The target was ThiS, a sulfur carrier protein from Pseudomonadota: MHISVNGQLTELNGSAKKTPRLDRVLVDLGYRDRKVAVAVNETFVPRAAWADRLIESGDRLDVVAPIQGG

The starting binder was an antibody Fv: VH: QITLKESGPTLVKPTQTLTLTCTFSGFSFSDPLVQISWIRQPPGKALEWLASIYDKLGKENNPSLKSRLTVTKDTSKNQVVLTMTNMDPVDTATYYCARIDFGLEFYGAIDIWGQGTLVTVSS VL: DIQMTQSPSSLSTSVGDRVTITCRASQDIKKALAWYQQKPGKAPKLLIYAASSLHSGVASRFSGSGSGTDFTFTISSLQPEDVATYFCQQNFSYPLTFGQGTKLEIK

This is the structural model for those sequences.
């Protein structure tokens, strides 16, 4: 399946599921244990809901980390 | 000291457009886990979330009012502006500016509220 | 949309009594629930976040518990200054929604 991550077309090839959970997608994209804010199709997804949000082909993800050092 | 303060008219006529400004200070609006939100409370009734805005990830409007609501920001002035069109007497409420911090144990909460401003819609 | 249902809608009890207020979500919200206190003519004040975490500066007689769909807010020993309306709020999904409130009075 293909998605967009921060405007970059991205292919998800390692998932055994048709509609992987957002929390798993974020781990596969390298965001394991990172404090990030995520929106899917321009809707903010609270971290509590990441395991419940299923990702479909064509979804647009925006992933933003806090600016470090301020 | 973190502060949020609502400003704008306290009386509007039916069909007019309401514009409210929230001026904030004492925190970074560049934190992607922090949102500024507008919430209203009709007298004696429940709170209703209207809209939220973020620095980088965009904004959310209550779908029941979506066509009437516009929320914008001016980070150089530390301001968020709510515009609500076609006001009706049922929109009479106290309007709050509020901060949501989704960094609070990953579940979030409204940790800072403005004092609120009562807007009366009357002919 | 996630509906939040509070019980009771009002409660009158005595100083020193234990107060219990419940909140039910129409779907699983994990622990994405907060409790607020609102005194007449004032803005709400955050008491509890993440279902059970006490916000800084809040008295220890306030507590919360639950996860999923059923949540409880407790005042262990009611004080005169606790006269207020209390409501829950979910932060799991948009639109963000509030319980209708529980008005607490002293006999």
């Amino acid at each position: 399946m293909h998605i967009s991550v921060n405007g970059q077309l991205t292919e998800l090839n390692g998932s055994a599921k048709k509609t992987p959970r957002l929390d798993r997608v974020l781990v596969d994209l390298g965001y394991r244990d990172r404090k990030v804010a995520v929106a899917v199709n321009e809707t903010f997804v609270p971290r509590a809901a990441w395991a419940d949000r299923l990702i479909e082909s064509g979804d647009r993800l925006d992933v933003v980390a806090p600016i470090q050092g301020g | 000291q973190i502060t949020l303060k609502e400003s704008g008219p306290t009386l509007v006529k039916p069909t007019q457009t309401l514009t409210l400004t929230c001026t904030f200070s004492g925190f970074s609006f560049s934190d992607p886990l922090v949102q500024i939100s507008w919430i209203r409370q009709p007298p004696g009734k429940a709170l209703e979330w209207l809209a939220s805005i973020y620095d980088k990830l965009g904004k959310e409007n209550n779908p029941s009012l979506k066509s009437r609501l516009t929320v914008t920001k001016d980070t150089s002035k530390n301001q968020v502006v709510l515009t609500m069109t076609n006001m009706d007497p049922v929109d009479t409420a106290t309007y709050y500016c509020a901060r949501i911090d989704f960094g609070l144990e990953f579940y979030g909460a409204i940790d800072i509220w403005g004092q609120g401003t009562l807007v009366t819609v009357s002919s | 949309d996630i509906q939040m249902t509070q019980s009771p809608s009002s409660l009158s009890t005595s100083v020193g009594d234990r107060v219990t207020i419940t909140c039910r979500a129409s779907q699983d919200i994990k622990k994405a629930l907060a409790w607020y206190q609102q005194k007449p003519g004032k803005a709400p004040k955050l008491l509890i976040y993440a279902a059970s975490s006490l916000h800084s500066g809040v008295a220890s007689r306030f507590s919360g518990s639950g996860s999923g769909t059923d949540f409880t807010f407790t005042i262990s020993s009611l004080q005169p200054e606790d006269v207020a309306t209390y409501f829950c709020q979910q932060n799991f999904s948009y639109p963000l929604t509030f319980g209708q409130g529980t008005k607490l009075e002293i006999k």

Heavy- and light-chain residues carry the prefixes H: and L:, while unprefixed residues belong to the target. Numbering is sequential along each chain. All structures and binding outcomes here were computed, and none was measured in an assay.

The site had a largely hydrophobic patch around Ala37, Val64 and Pro66, bordered by Lys35. A loop bearing Thr43, Phe44 and Pro46 led into a helical stretch with Arg47, Ala48, Ala49 and Asp52. The heavy chain covered the patch, and both chains reached the loop and helix.

The first design, L:K30D + L:Y94V, was dropped, as it was predicted to bind far worse than the start. L:Lys30 in CDR-L1 had formed a salt bridge with Asp52, and L:Tyr94 in CDR-L3 had rested against Phe44. The variant could not be placed reliably, but charge repulsion and a lost aromatic contact were both plausible causes.

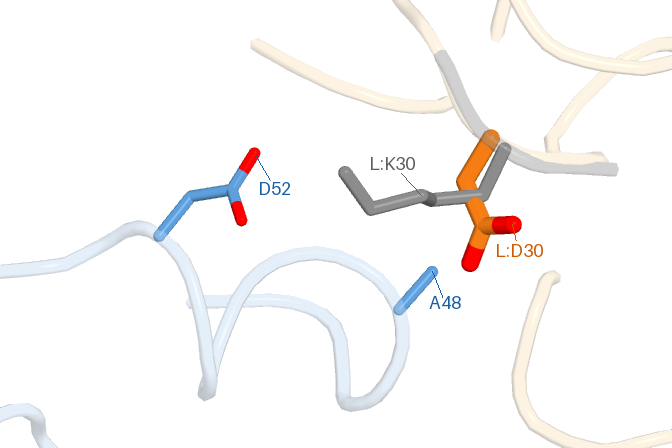
L:K30D is overlaid on the starting pose near Ala48 and Asp52, with the old side chain gray, the new one orange and target residues blue. The close-ups each come from a single predicted structure, whose polar contacts are dashed; the text goes by what most predictions agree on, which may be fewer bonds.

After L:K30V + L:N91H, the binder was expected to bind much more loosely. Valine could not supply the salt bridge to Asp52, and histidine added bulk in CDR-L3 where L:Asn91 had only grazed Pro46. No dependable pose emerged. Both designs so far had removed the lysine, which suggested that its charge mattered without isolating it.

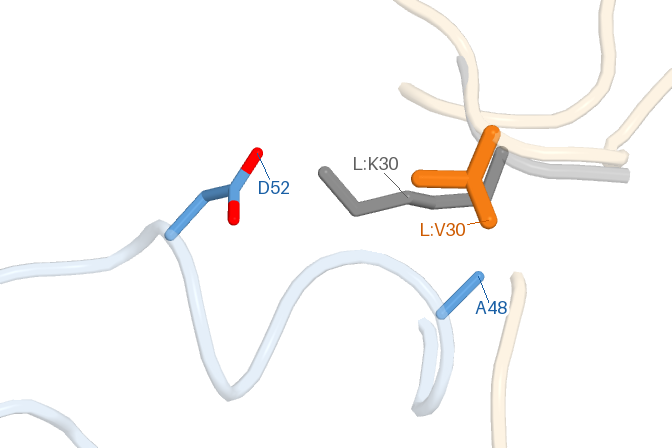
L:K30V is overlaid on the starting pose beside Ala48 and Asp52.

With L:H55Q, the binder was predicted to hold the target about as before. Neither histidine nor glutamine at this CDR-L2 position made a lasting target contact. The start remained the parent sequence, the best design so far and the base for further edits.

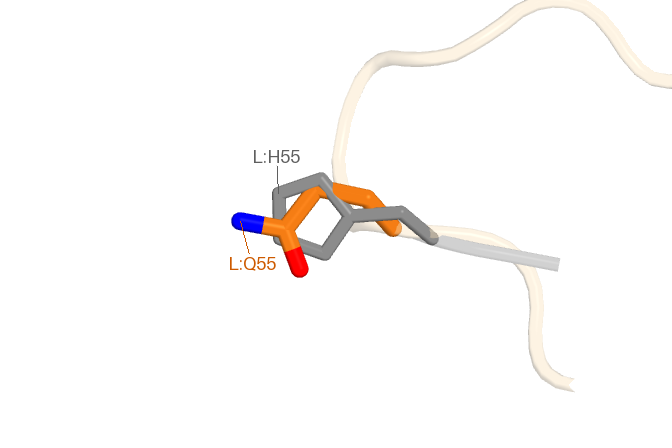
L:H55Q is shown with no target residue near enough to draw.

With the parent sequence as the baseline, H:L33F + H:Q35V + H:E60H lowered predicted affinity. In CDR-H1, H:Phe33 kept leucine's contacts with Lys35 and Ala37 and added Val36 and Pro66, while H:Val35 lost glutamine's faint touch on Phe44. In CDR-H2, H:His60 lay against Thr43 and hydrogen-bonded to the Phe44 backbone, as glutamate had. These contacts did not readily explain the decline.

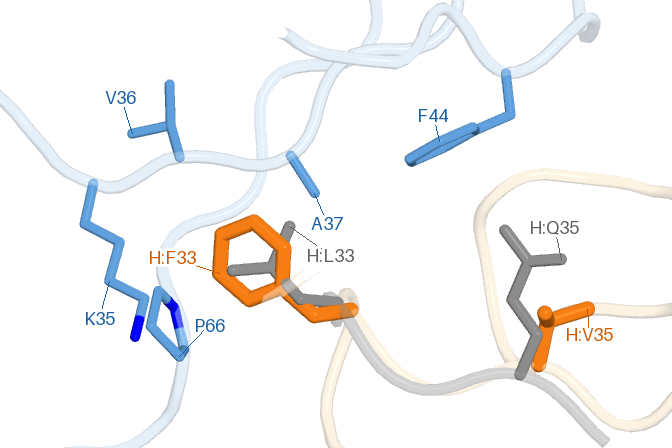
H:L33F + H:Q35V are shown with Lys35, Val36, Ala37, Phe44 and Pro66.

The H:L33I + L:A32M + L:F92W design was set aside, with worse computed binding. H:Leu33 had met Lys35 and Ala37, L:Ala32 in CDR-L1 had brushed Ala48, and L:Phe92 in CDR-L3 had covered Ala48, Ala49 and Asp52. Two larger side chains may have crowded the helix, but the pose was too uncertain to tell.

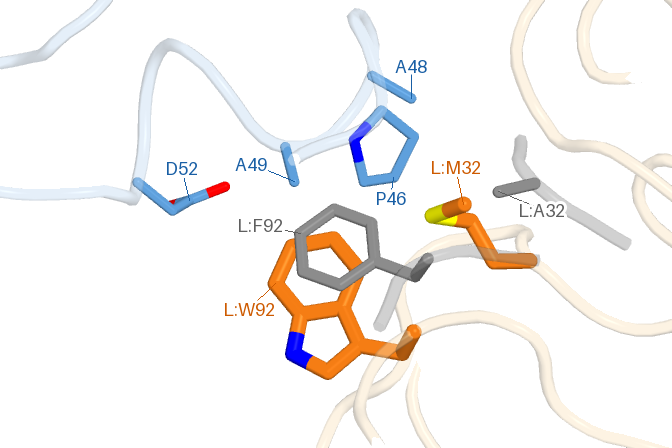
L:F92W + L:A32M are shown with Pro46, Ala48, Ala49 and Asp52.

After L:F92L alone, the binder was predicted to bind more loosely. Its new contacts could not be trusted, but the cost belonged to this single edit. Leucine is also hydrophobic, so the helix surface around Ala48 and Ala49 probably favored the broad, flat ring of phenylalanine.

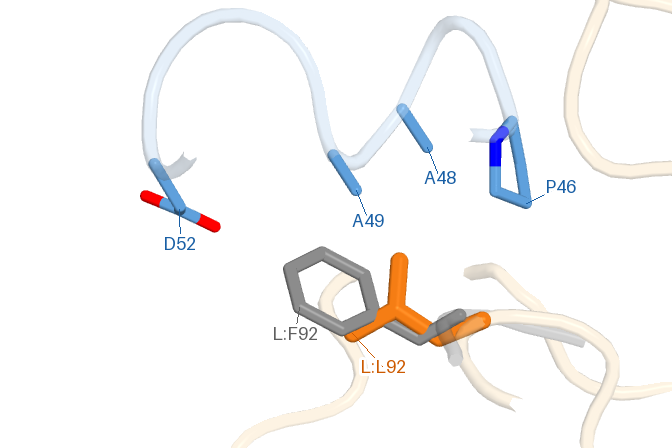
L:F92L is shown with Pro46, Ala48, Ala49 and Asp52.

With H:Y54G + H:F106G, the binder was expected to bind far more avidly, and this became the parent sequence. H:Tyr54 in CDR-H2 had leaned on Phe44, and H:Phe106 in CDR-H3 on Arg47. H:Gly54 made no stable contact, but H:Gly106 formed a backbone-to-backbone hydrogen bond with Ala48. Elsewhere, H:Leu57 gained Val38 while losing Phe44 and Asp62, and H:Glu60 lost its bond to the Phe44 backbone. Glycine is small and flexible and may have let the main chain approach the helix, though neither edit could be credited alone.

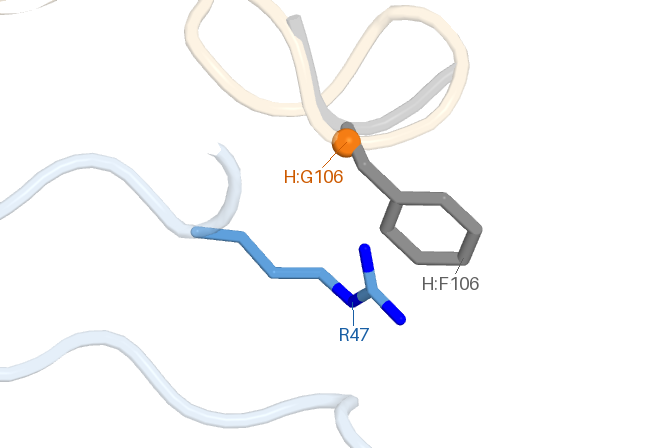
H:F106G is shown beside Arg47.

Against this new baseline, H:L33F raised predicted affinity and was carried forward. Leucine had by now contacted only Ala37, whereas phenylalanine spanned Lys35, Val36, Ala37 and Pro66. H:Leu57 also regained Phe44 and Asp62. The ring apparently filled the hydrophobic patch better, so the earlier decline with this edit probably reflected its companion edits or the different parent sequence.

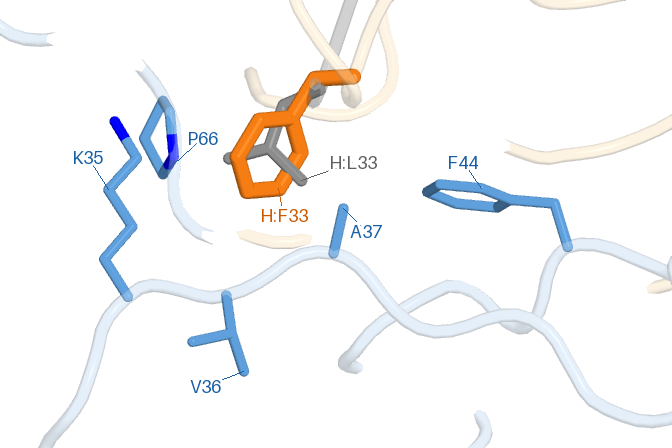
H:L33F is shown with Lys35, Val36, Ala37, Phe44 and Pro66.

The H:F33L + L:F92K design was dropped, with weaker predicted binding. H:Leu33 gave up Val36 and Pro66, while L:Lys92 kept Ala48 and Ala49 and formed a salt bridge with Asp52. H:Leu57 lost Ala39 and Phe44, and the bond from H:Gly106 to Ala48 disappeared. The new charge pair seemingly could not repay these losses.

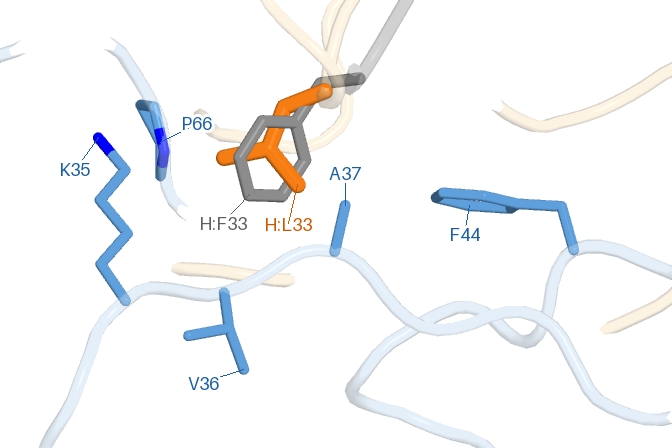
H:F33L is shown with Lys35, Val36, Ala37, Phe44 and Pro66.

After H:P32W + H:K56W + H:Y107V, modelled binding was much looser. H:Pro32 in CDR-H1 had nestled against Ala37, Val64 and Pro66, H:Lys56 in CDR-H2 had skimmed Val64, and H:Tyr107 in CDR-H3 had contacted Ala48. Two tryptophans near Val64 may have been too bulky, although there was no reliable structure to confirm this.

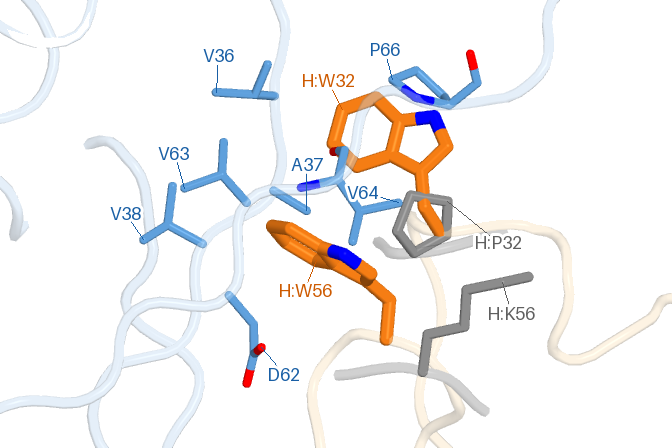
H:P32W + H:K56W are overlaid on the parent sequence's pose near target residues including Ala37, Asp62, Val64 and Pro66.

With H:Y107G, the binder was expected to bind much as before, and the parent sequence stood. The tyrosine's contact with Ala48 vanished, as did the bond from H:Gly106 to that residue, while the H:Gly103 backbone gained a hydrogen bond to Lys35. These changes may have offset one another.

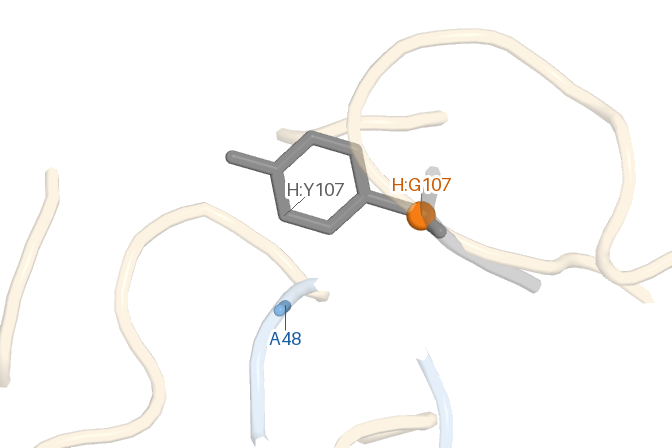
H:Y107G is shown beside Ala48.

Relative to the parent sequence, H:P32G + H:G106Y sharply lowered computed affinity. Where proline had fitted against Ala37, Val64 and Pro66, H:Gly32 only grazed Ala37 and Phe44. H:Tyr106 reached Lys35 and Arg47 but lacked the backbone bond to Ala48. Losing proline's rigid ring and restoring bulk in CDR-H3 could each have contributed.

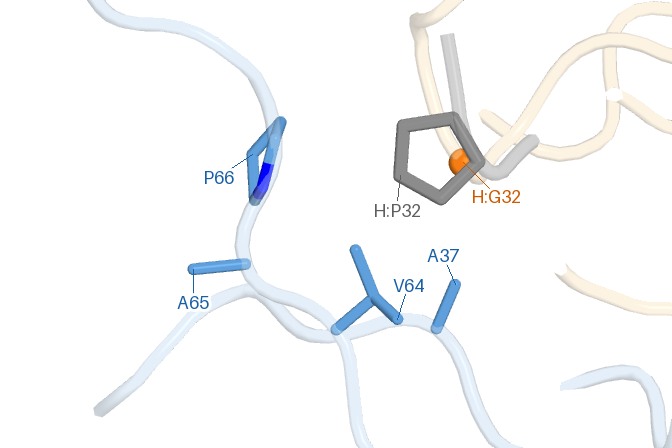
H:P32G is shown with Ala37, Val64, Ala65 and Pro66.

The H:E60D + H:G103D + L:H55Q design was a keeper, predicted to bind better, and became the parent sequence. H:Asp60 retained glutamate's hydrogen bond to Thr43, settled against that residue and restored the bond to the Phe44 backbone. In CDR-H3, H:Asp103 formed a salt bridge with Lys35 where glycine had made no lasting contact. H:Gln35 also came to rest on Phe44. L:Gln55 stayed clear of the target and had been neutral earlier, so one or both aspartates probably supplied the gain.

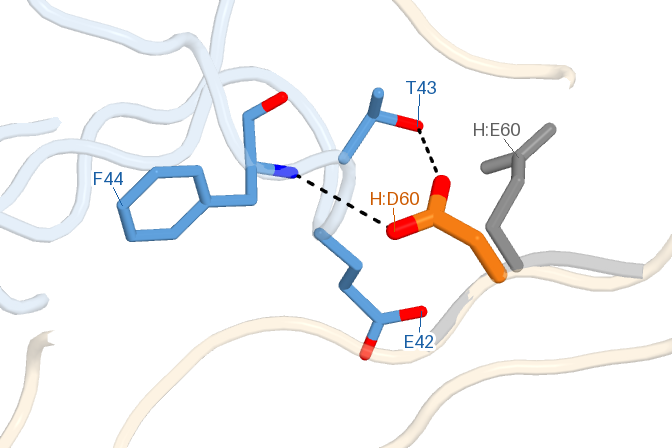
H:E60D is shown with Glu42, Thr43 and Phe44.

After H:L57H + H:G106F + H:Y107M, the binder was predicted to bind far more loosely. H:Leu57 in CDR-H2 had stretched across Ala37, Val38, Ala39, Phe44, Asp62 and Val64, but the more polar histidine kept only Phe44 and Val64. H:Phe106 lost the bond to Ala48, which H:Met107 scarcely reached. H:Leu104 gained Arg47, while H:Pro32 lost Ala37. Poorer coverage of the strands and renewed bulk at H:106 were both plausible causes.

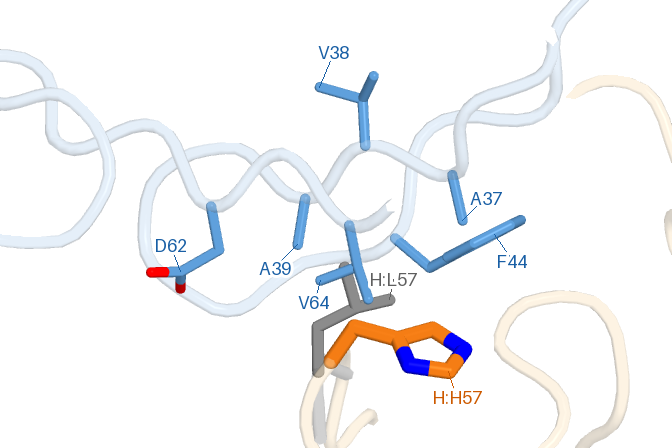
H:L57H is shown with Ala37, Val38, Ala39, Phe44, Asp62 and Val64.

With H:S30G + L:N91L + L:F92Y, expected binding was about unchanged, and the edits were not kept. Position H:30 in CDR-H1 stayed off the target, and L:Leu91 brushed Pro46 as asparagine had. L:Tyr92 still covered Ala48 and Ala49 and now hydrogen-bonded to Asp52, consistent with a similar ring doing a similar job.

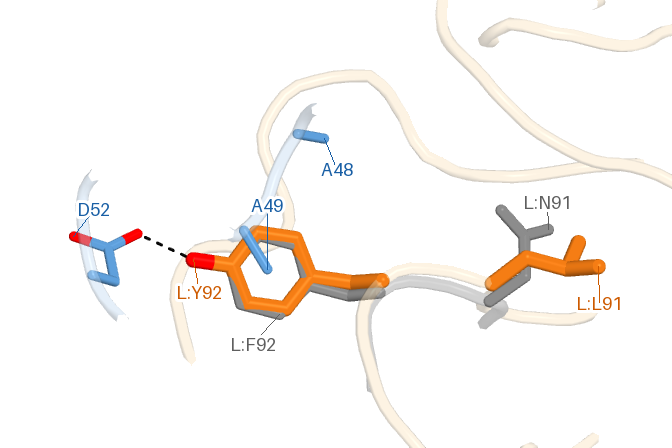
L:F92Y + L:N91L are shown with Ala48, Ala49 and Asp52.

The best design overall, predicted to bind far better than the start and with a confidently modelled interface, carried H:L33F + H:Y54G + H:E60D + H:G103D + H:F106G + L:H55Q: VH: QITLKESGPTLVKPTQTLTLTCTFSGFSFSDPFVQISWIRQPPGKALEWLASIGDKLGKDNNPSLKSRLTVTKDTSKNQVVLTMTNMDPVDTATYYCARIDFDLEGYGAIDIWGQGTLVTVSS VL: DIQMTQSPSSLSTSVGDRVTITCRASQDIKKALAWYQQKPGKAPKLLIYAASSLQSGVASRFSGSGSGTDFTFTISSLQPEDVATYFCQQNFSYPLTFGQGTKLEIK

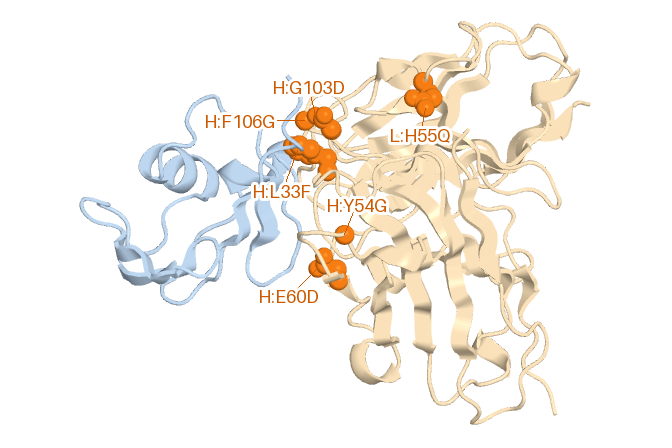
The final complex is shown with the target pale blue, the binder pale orange and side chains that differ from the start as orange spheres.

The predictions favored a binder that covered the target's hydrophobic patch with a compact proline at H:32, an aromatic ring at H:33 and a nonpolar leucine at H:57, while H:Gln35, H:Phe102 and L:Tyr94 surrounded Phe44. They favored short acidic side chains at H:60, for Thr43 and the Phe44 backbone, and at H:103, for Lys35. Along the helix, the preferred arrangement was a positive charge at L:30 facing Asp52, phenylalanine or perhaps tyrosine at L:92, and glycine at H:106 bonding to the Ala48 backbone, a glycine introduced together with the one at H:54.

Single edits gave the firmest advice, which was to avoid leucine in place of phenylalanine at H:33 and L:92. On the less certain evidence of combined edits, the predictions also disfavored removing L:Lys30, replacing H:Pro32 or H:Leu57, and putting an aromatic side chain at H:106.